Substitutions in a nanobody against ribosomal protein eL31

The starting design is a 115-residue nanobody that sits with all three CDR loops against the large ribosomal subunit protein eL31.

Target sequence: MAPAKKGGEKKKGCFAINEVVTREYTINIHKRIHGVGFKKRAPRALKEIRKFAMKEMGTPDVRIDTRLNKAVWAKGIRNVPYRIRVRLSRKRNEDEDSPNKLYTLVTYVPVTTFKNLQTVNVDEN

Starting nanobody: QLQLVESGGGLVQAGGSMRLSCAASRNIDDYPMGWHRQAPGKQRELVAKIIYEYTEYADSVKGRFTISRDNTKNTVYLQMNSLKVEDTAVYYCAAGRTIPRVDYWGQGTQVTVSS

The two are predicted to dock like this:
Amino acid sequence: MAPAKKGGEKKKGCFAINEVVTREYTINIHKRIHGVGFKKRAPRALKEIRKFAMKEMGTPDVRIDTRLNKAVWAKGIRNVPYRIRVRLSRKRNEDEDSPNKLYTLVTYVPVTTFKNLQTVNVDEN
Amino acid sequence: QLQLVESGGGLVQAGGSMRLSCAASRNIDDYPMGWHRQAPGKQRELVAKIIYEYTEYADSVKGRFTISRDNTKNTVYLQMNSLKVEDTAVYYCAAGRTIPRVDYWGQGTQVTVSS
Repeated sequence: MAPAKKGGEKKKGCFAINEVVTREYTINIHKRIHGVGFKKRAPRALKEIRKFAMKEMGTPDVRIDTRLNKAVWAKGIRNVPYRIRVRLSRKRNEDEDSPNKLYTLVTYVPVTTFKNLQTVNVDEN
Repeated sequence: QLQLVESGGGLVQAGGSMRLSCAASRNIDDYPMGWHRQAPGKQRELVAKIIYEYTEYADSVKGRFTISRDNTKNTVYLQMNSLKVEDTAVYYCAAGRTIPRVDYWGQGTQVTVSS
């Protein structure tokens, strides 16, 4: 007789006073833009990064920092990075008229290697 | 801190052409730039945007309008051809510190297309 296990799922962030969360990820750009025509690769890469951040942080308001945008565009529209290290920071939206109370800022993390890089939480002071 | 000043608007006959300019107060090489417009009684809408070599246009202006930039002059242009009465609006230059948000707006320049 197998007992039925009910997954007790606590609402993430509902218990915390701190709504700010920061995590670093490595995104496989190449996999996410497979089959995209050359003239659309850099814009599509940014769209896929925003989609990734939206999924991971649960915010529809995702903003790409210009340093990250520059890193994606560095070798032109066709030659996007294979992988990119990013920092996703969920922040309180200070625009009181916004329908979204939180947004996610995606920033560029320069690295010399992707070897052994894992998803990590980052404390921001 | 980034200031945008539009120029080049005015009255033009339908079928005519006009070029708008947007002078920026500082280097814009890495800024997403764009043009928006607001017709009387309507919401402000995106017309065109440019980032590096990539451009994108509203469907209503494709093939008629061209956005371009001259980074040596810190200036963005909107070339408007085959103008229609429906293009009558205040045109705003826009820039953002992040994508897709607009953080800086110009004062606007009126474009009026007469039939």

Numbering runs sequentially along each chain rather than following an antibody scheme. Every structure and every effect on binding described here comes from computation, not experiment.

In CDR1, Asp30 forms a salt bridge with target Lys70. In CDR2, Tyr52, Glu53 and Tyr54 gather around target Trp73. In CDR3, Ile99 pairs its backbone with that of target Ile64, while Thr98 and Arg101 lie against target Arg63, and Pro100 against target Arg50. Target residues are always marked as such; all others belong to the nanobody. Each mutant is made from and compared with the running best, initially this design.

How is the thermodynamic favourability of binding affected by P32H+Y52N?

Prediction: It goes up, and this mutant becomes the running best. Position 52 leaves target Trp73 for target Lys70, while His32, like the proline before it, only grazes target Thr66. Ile51 now meets target Asn69, and Asp29 and Arg97 gain backbone hydrogen bonds to target Lys70 and Thr66, respectively. The loops may settle better on this helix, but neither substitution can be credited alone.

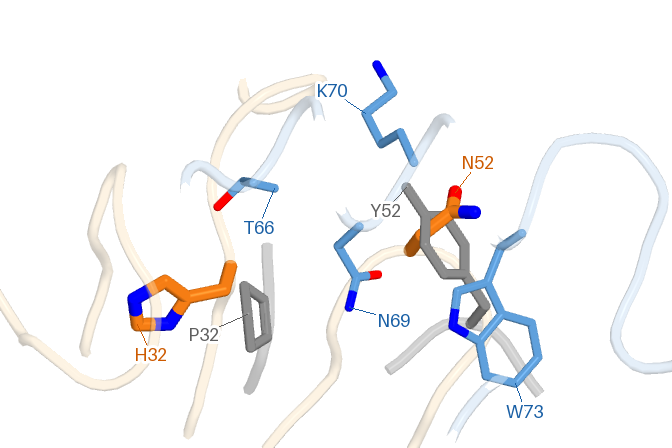
P32H+Y52N, with old side chains gray, new ones orange, and target Thr66, Asn69, Lys70 and Trp73 blue. Only one of the repeated predictions is pictured each time, with dashes for its possible hydrogen bonds; the text follows the consensus of the predictions, so the two can differ.

After D29E+G96L, does binding to the target go down?

Prediction: Yes, it goes down. Glu29 trades a backbone hydrogen bond to target Lys70 for a salt bridge, and Leu96 adds no real contact. Despite gains in CDR1, Ile51 loses target Asn69 and Thr98 loses target Ile64, which suggests a less favourable seating.

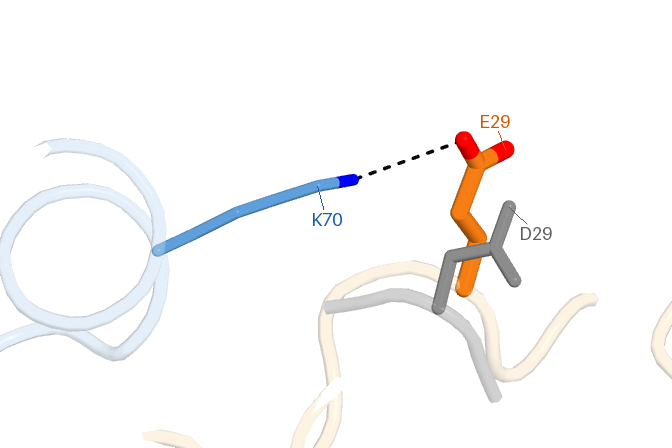
D29E beside target Lys70.

Is I99T+P100A affinity-enhancing, affinity-reducing or neutral?

Prediction: Strongly affinity-reducing. Thr99 keeps the backbone pairing with target Ile64 and hydrogen-bonds to target Arg50, but lacks isoleucine's contact with target Asn69. Ala100 loses proline's light touch on the target. Less hydrophobic bulk and a more flexible loop could both contribute.

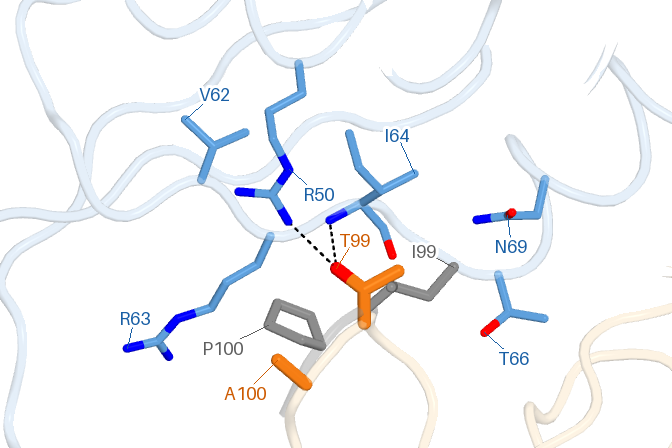
I99T+P100A with target Arg50, Val62, Ile64 and Asn69.

If the running best acquires T98Y+P100L, which way does binding move?

Prediction: Sharply downward, most likely. Thr98 normally rests on target Arg63 and Ile64, but the mutant cannot be placed reliably, so its contacts are unknown. The larger side chains may not fit along the target's strand.

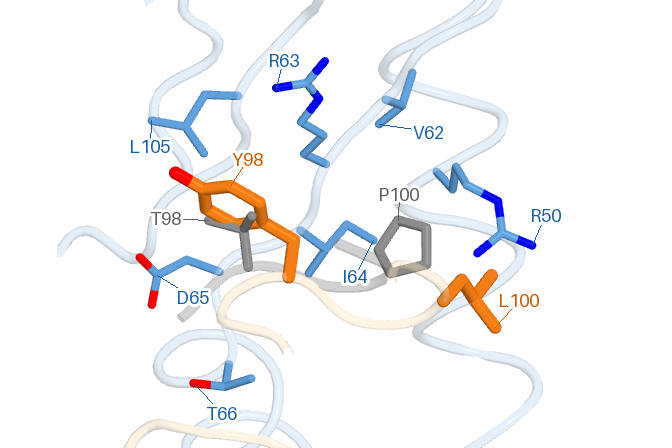
T98Y+P100L with target Arg50, Val62, Arg63 and Ile64.

Does R97Y+R101T damage binding to the target?

Prediction: It does; binding suffers. Removing the arginines relieves like-charge encounters with target Arg67 and Arg63, and Tyr97 keeps the backbone bonds to target Thr66. However, Thr101 scarcely reaches target Arg63, and Ile99 loses its hydrogen bond to target Arg50. These losses seem to outweigh any electrostatic relief.

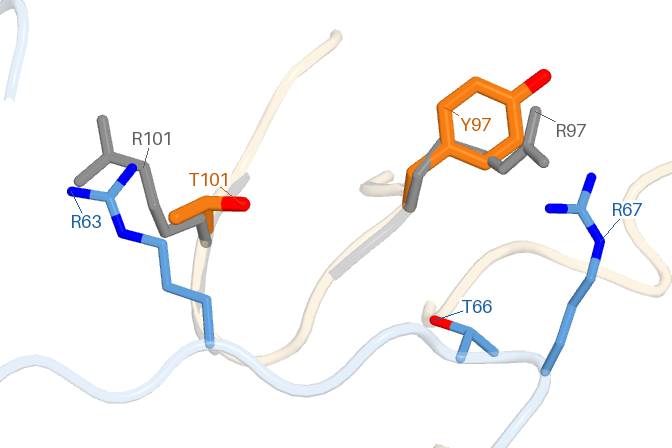
R97Y+R101T with target Arg63, Thr66 and Arg67.

In which direction does G96Y+R97K shift affinity?

Prediction: Downward; affinity likely drops steeply. The backbone of Arg97 ordinarily bonds to target Thr66, but no trustworthy bound arrangement emerges for the mutant. Lysine preserves the charge, so crowding by a ring in place of glycine is a plausible, unproven cause.

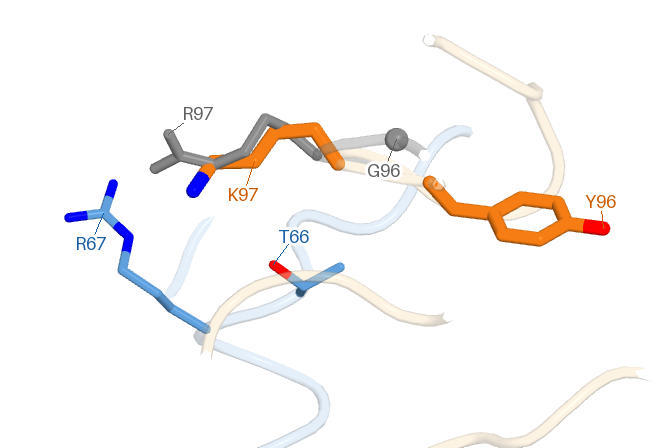
G96Y+R97K near target Thr66 and Arg67.

What does D29W+R101Q do to the favourability of binding?

Prediction: It is essentially unaffected, and the substitutions are not kept. Trp29 retains the backbone hydrogen bond to target Lys70 and also leans on that residue. Gln101 stays against target Arg63 without the like charge. Both look helpful, and the contacts do not explain the lack of gain.

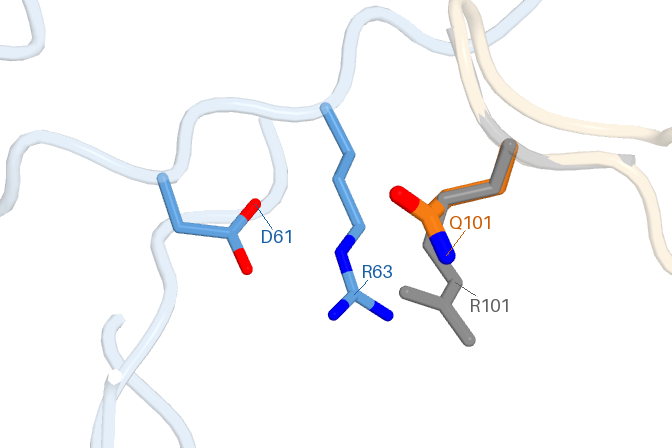
R101Q near target Asp61 and Arg63.

Does binding weaken after D29E+N52Y?

Prediction: No, it strengthens instead, and both substitutions join His32 in the running best. The restored Tyr52 spans target Thr66 and Lys70, where asparagine meets only the lysine, while Glu29 gives up the hydrogen bond made by Asp29. Asp30, His32 and Ile51 also close in on target Thr66. A snugger fit around that threonine may outweigh the contacts lost in CDR3.

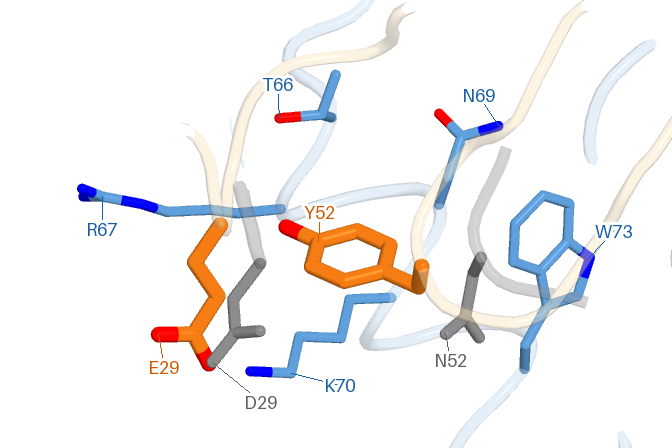
D29E+N52Y with target Thr66, Arg67, Asn69, Lys70 and Trp73.

Does G96H class as affinity-enhancing, affinity-reducing or neutral?

Prediction: Affinity-reducing, by a wide margin. Histidine engages target Thr66 no more than glycine does. Tyr52 gains a hydrogen bond, but Ile51 comes away from target Thr66, Asn69 and Trp73. This lone substitution suggests that a side chain at 96 acts indirectly, by disturbing how CDR2 sits.

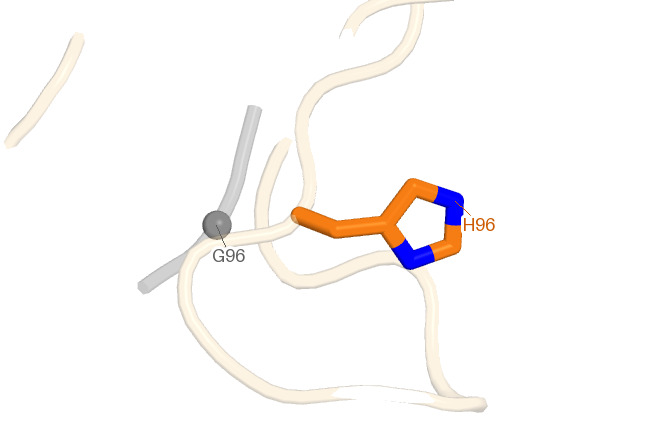
G96H, with no target residue near enough to draw.

Supposing the running best takes on T98L+I99A, where does binding go?

Prediction: Downward, most likely. Leu98 contacts target Asp65 and Leu105 in place of target Arg63 and Ile64. Ala99 preserves the backbone hydrogen bonds but no longer covers target Thr66, and Arg97 loses a salt bridge with target Asp65. Backbone pairing apparently needs support from well-fitted side chains.

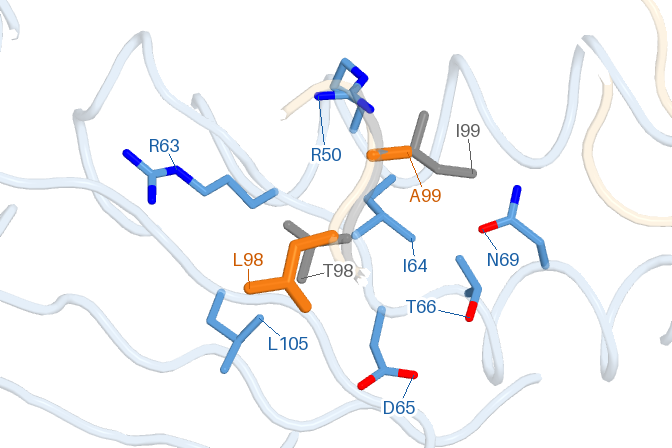
T98L+I99A with target Arg63, Ile64, Asp65, Thr66 and Leu105.

Is I99Y+P100A harmful to binding?

Prediction: It is; binding suffers badly. Ile99 normally ties CDR3 to target Arg50, Ile64 and Thr66, and the mutant's placement is too uncertain to show what survives. Tyrosine may be too large here, though P100A, shared with an earlier large loss, could also be responsible.

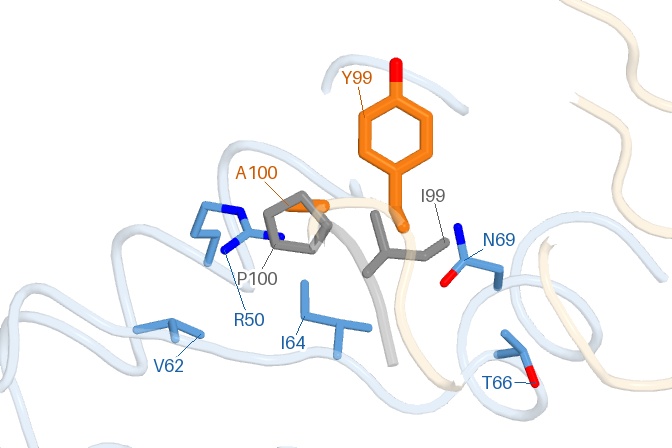
I99Y+P100A laid onto the earlier design's pose, with target Arg50, Ile64, Thr66 and Asn69.

Which way does Y54R shift affinity for the target?

Prediction: Upward; affinity likely rises, and Arg54 is carried forward. Like tyrosine, arginine lies against target Trp73, but it adds a hydrogen bond to target Asn69. Its long chain and charged tip probably suit an aromatic ring with a polar neighbour. Ile99 also regains target Asn69, while Ile51 leaves target Trp73.

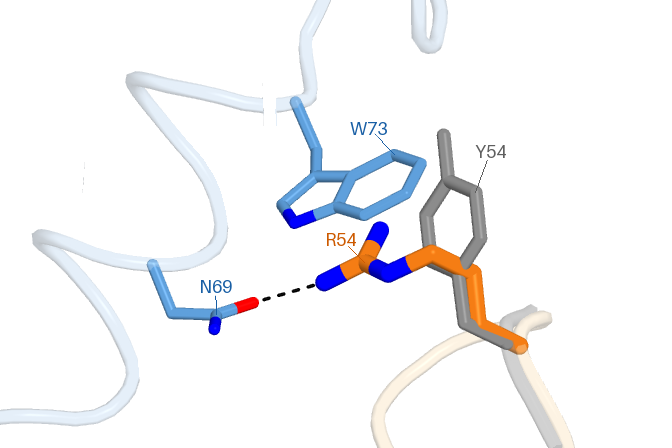
Y54R beside target Asn69 and Trp73.

How does the favourability of binding respond to I51N+Y52E?

Prediction: It falls greatly. Asn51 only brushes target Asn69, and although Glu52 stays against target Lys70, both positions let go of target Thr66. Asp30 and Arg54 lose hydrogen bonds too. This face of the helix seems to prefer hydrophobic and aromatic cover, even with a lysine nearby to attract an acid.

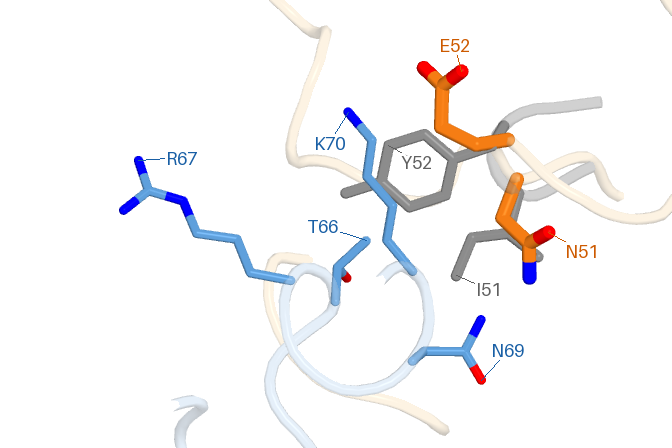
I51N+Y52E with target Thr66, Arg67, Asn69 and Lys70.

Does binding decline with R54Y+T98G?

Prediction: Yes, it declines sharply. Tyr54 swaps the hydrogen bond to target Asn69 for one to the backbone of target Trp73, and Gly98 has no side chain to rest on target Arg63 and Ile64. The drop exceeds the earlier gain from Y54R, so losing Thr98 probably adds to the cost.

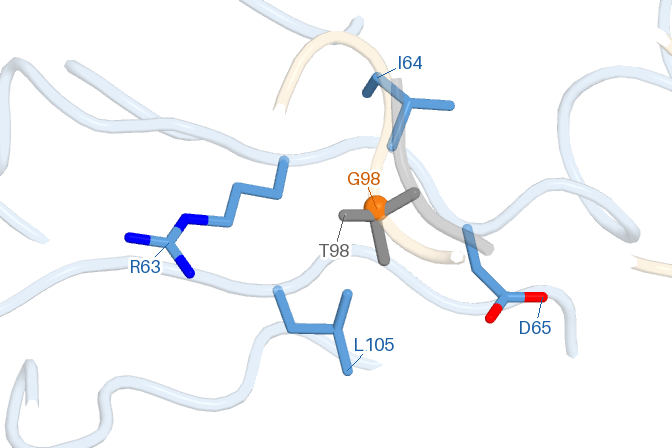
T98G with target Arg63, Ile64, Asp65 and Leu105.

Should D30W+R97Q be called affinity-enhancing, affinity-reducing or neutral?

Prediction: Strongly affinity-reducing. Backbone bonds to target Thr66 persist, but the salt bridges from Asp30 to target Arg67 and from Arg97 to target Asp65 vanish, and Ile51 lifts off the helix. Trp30 lies across target Arg67 and Lys70, apparently a poor exchange for matched charges.

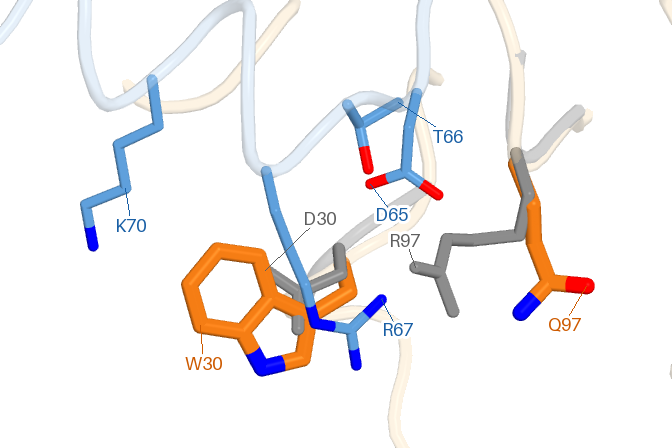
D30W+R97Q with target Asp65, Thr66, Arg67 and Lys70.

If G96Q enters the running best, which way does binding move?

Prediction: Downward, most likely. Gln96 remains at the fringe of target Thr66, while Ile51 and Tyr52 lose their close fit against that residue. As with histidine, the cost appears in CDR2, supporting the inference that this position has little room for a side chain.

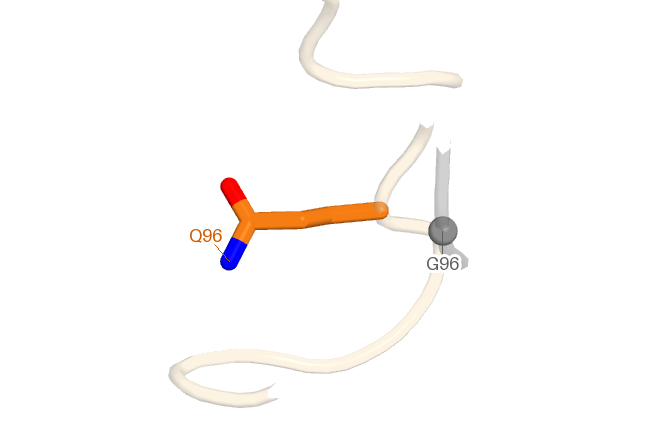
G96Q, with no target residue within drawing distance.

Does P100W impair binding?

Prediction: It doesn't; binding is about level, and the running best keeps Pro100. Tryptophan reaches target Leu46, Arg50 and Ile64, where proline makes only glancing contact with the target. However, hydrogen bonds from Arg54 to target Asn69 and from Ile99 to target Arg50 disappear, perhaps cancelling the benefit.

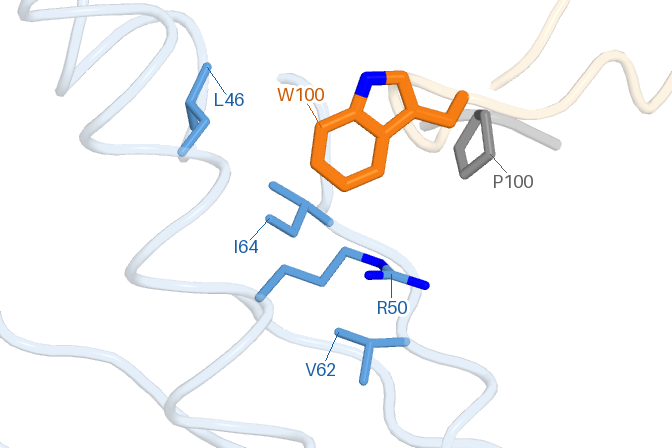
P100W with target Leu46, Arg50, Val62 and Ile64.

In which direction does I51H+R97N move affinity?

Prediction: Downward; affinity likely drops a great deal. His51 keeps isoleucine's contacts and hydrogen-bonds to target Asn69, but Arg54 loses its own bond to that residue. Asn97 retains only the backbone pairing with target Thr66. The missing salt bridge to target Asp65 is a likely contributor, though its effect is not isolated.

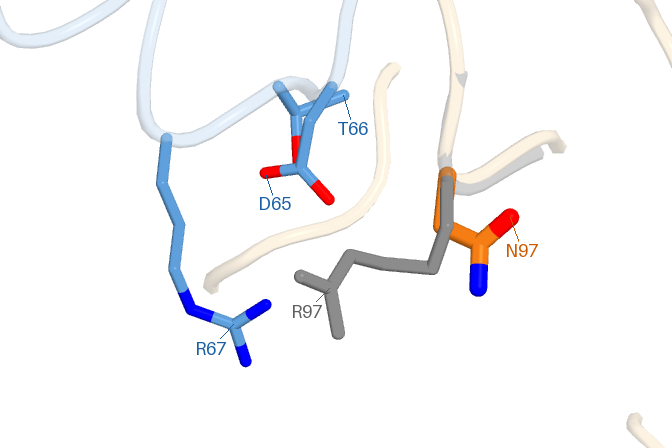
R97N beside target Asp65, Thr66 and Arg67.

How does R54M+R101E affect the thermodynamic favourability of binding?

Prediction: It goes down. Met54 stays on target Trp73 but loses the hydrogen bond to target Asn69. Glu101 gains a salt bridge with target Arg63, yet forfeits the one with target Asp95 and sits near the like charge of target Asp61. In so mixed a patch, reversing a charge may merely exchange one repulsion for another.

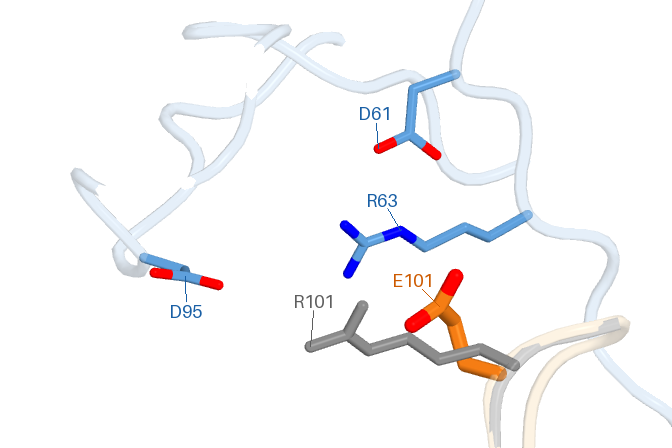
R101E among target Asp61, Arg63 and Asp95.

The best design overall carries D29E+P32H+Y54R, with position 52 back at its original tyrosine. Its interface is modelled with confidence, and it is predicted to bind far better than the starting design.

Final nanobody: QLQLVESGGGLVQAGGSMRLSCAASRNIEDYHMGWHRQAPGKQRELVAKIIYERTEYADSVKGRFTISRDNTKNTVYLQMNSLKVEDTAVYYCAAGRTIPRVDYWGQGTQVTVSS

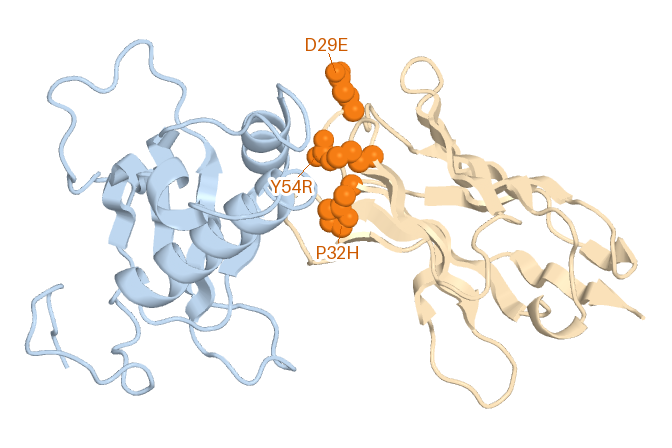
The whole final complex, with the target pale blue, the nanobody pale orange and side chains that differ from the start as orange spheres.

The predictions favour a binder that surrounds target Thr66 and follows its helix, with His32 beside the threonine, hydrophobic Ile51 and aromatic Tyr52 covering it, and Arg54 linking target Asn69 and Trp73. They also favour complementary charges, with Asp30 facing target Arg67 and Arg97 facing target Asp65. Along the target's strand, the preferred side chains are the compact, branched Thr98 and Ile99, the latter pairing its backbone with target Ile64.

Positions 29, 100 and 101 tolerate some changes in the models, although extra contact there brings no assured gain. The predictions argue against replacing Gly96, making 51 and 52 more polar together, removing the salt bridges at 30 and 97, or reshaping 98 and 99. The evidence is most direct for Gly96 and Arg54, where single substitutions isolate the effect; the other preferences rest on paired changes.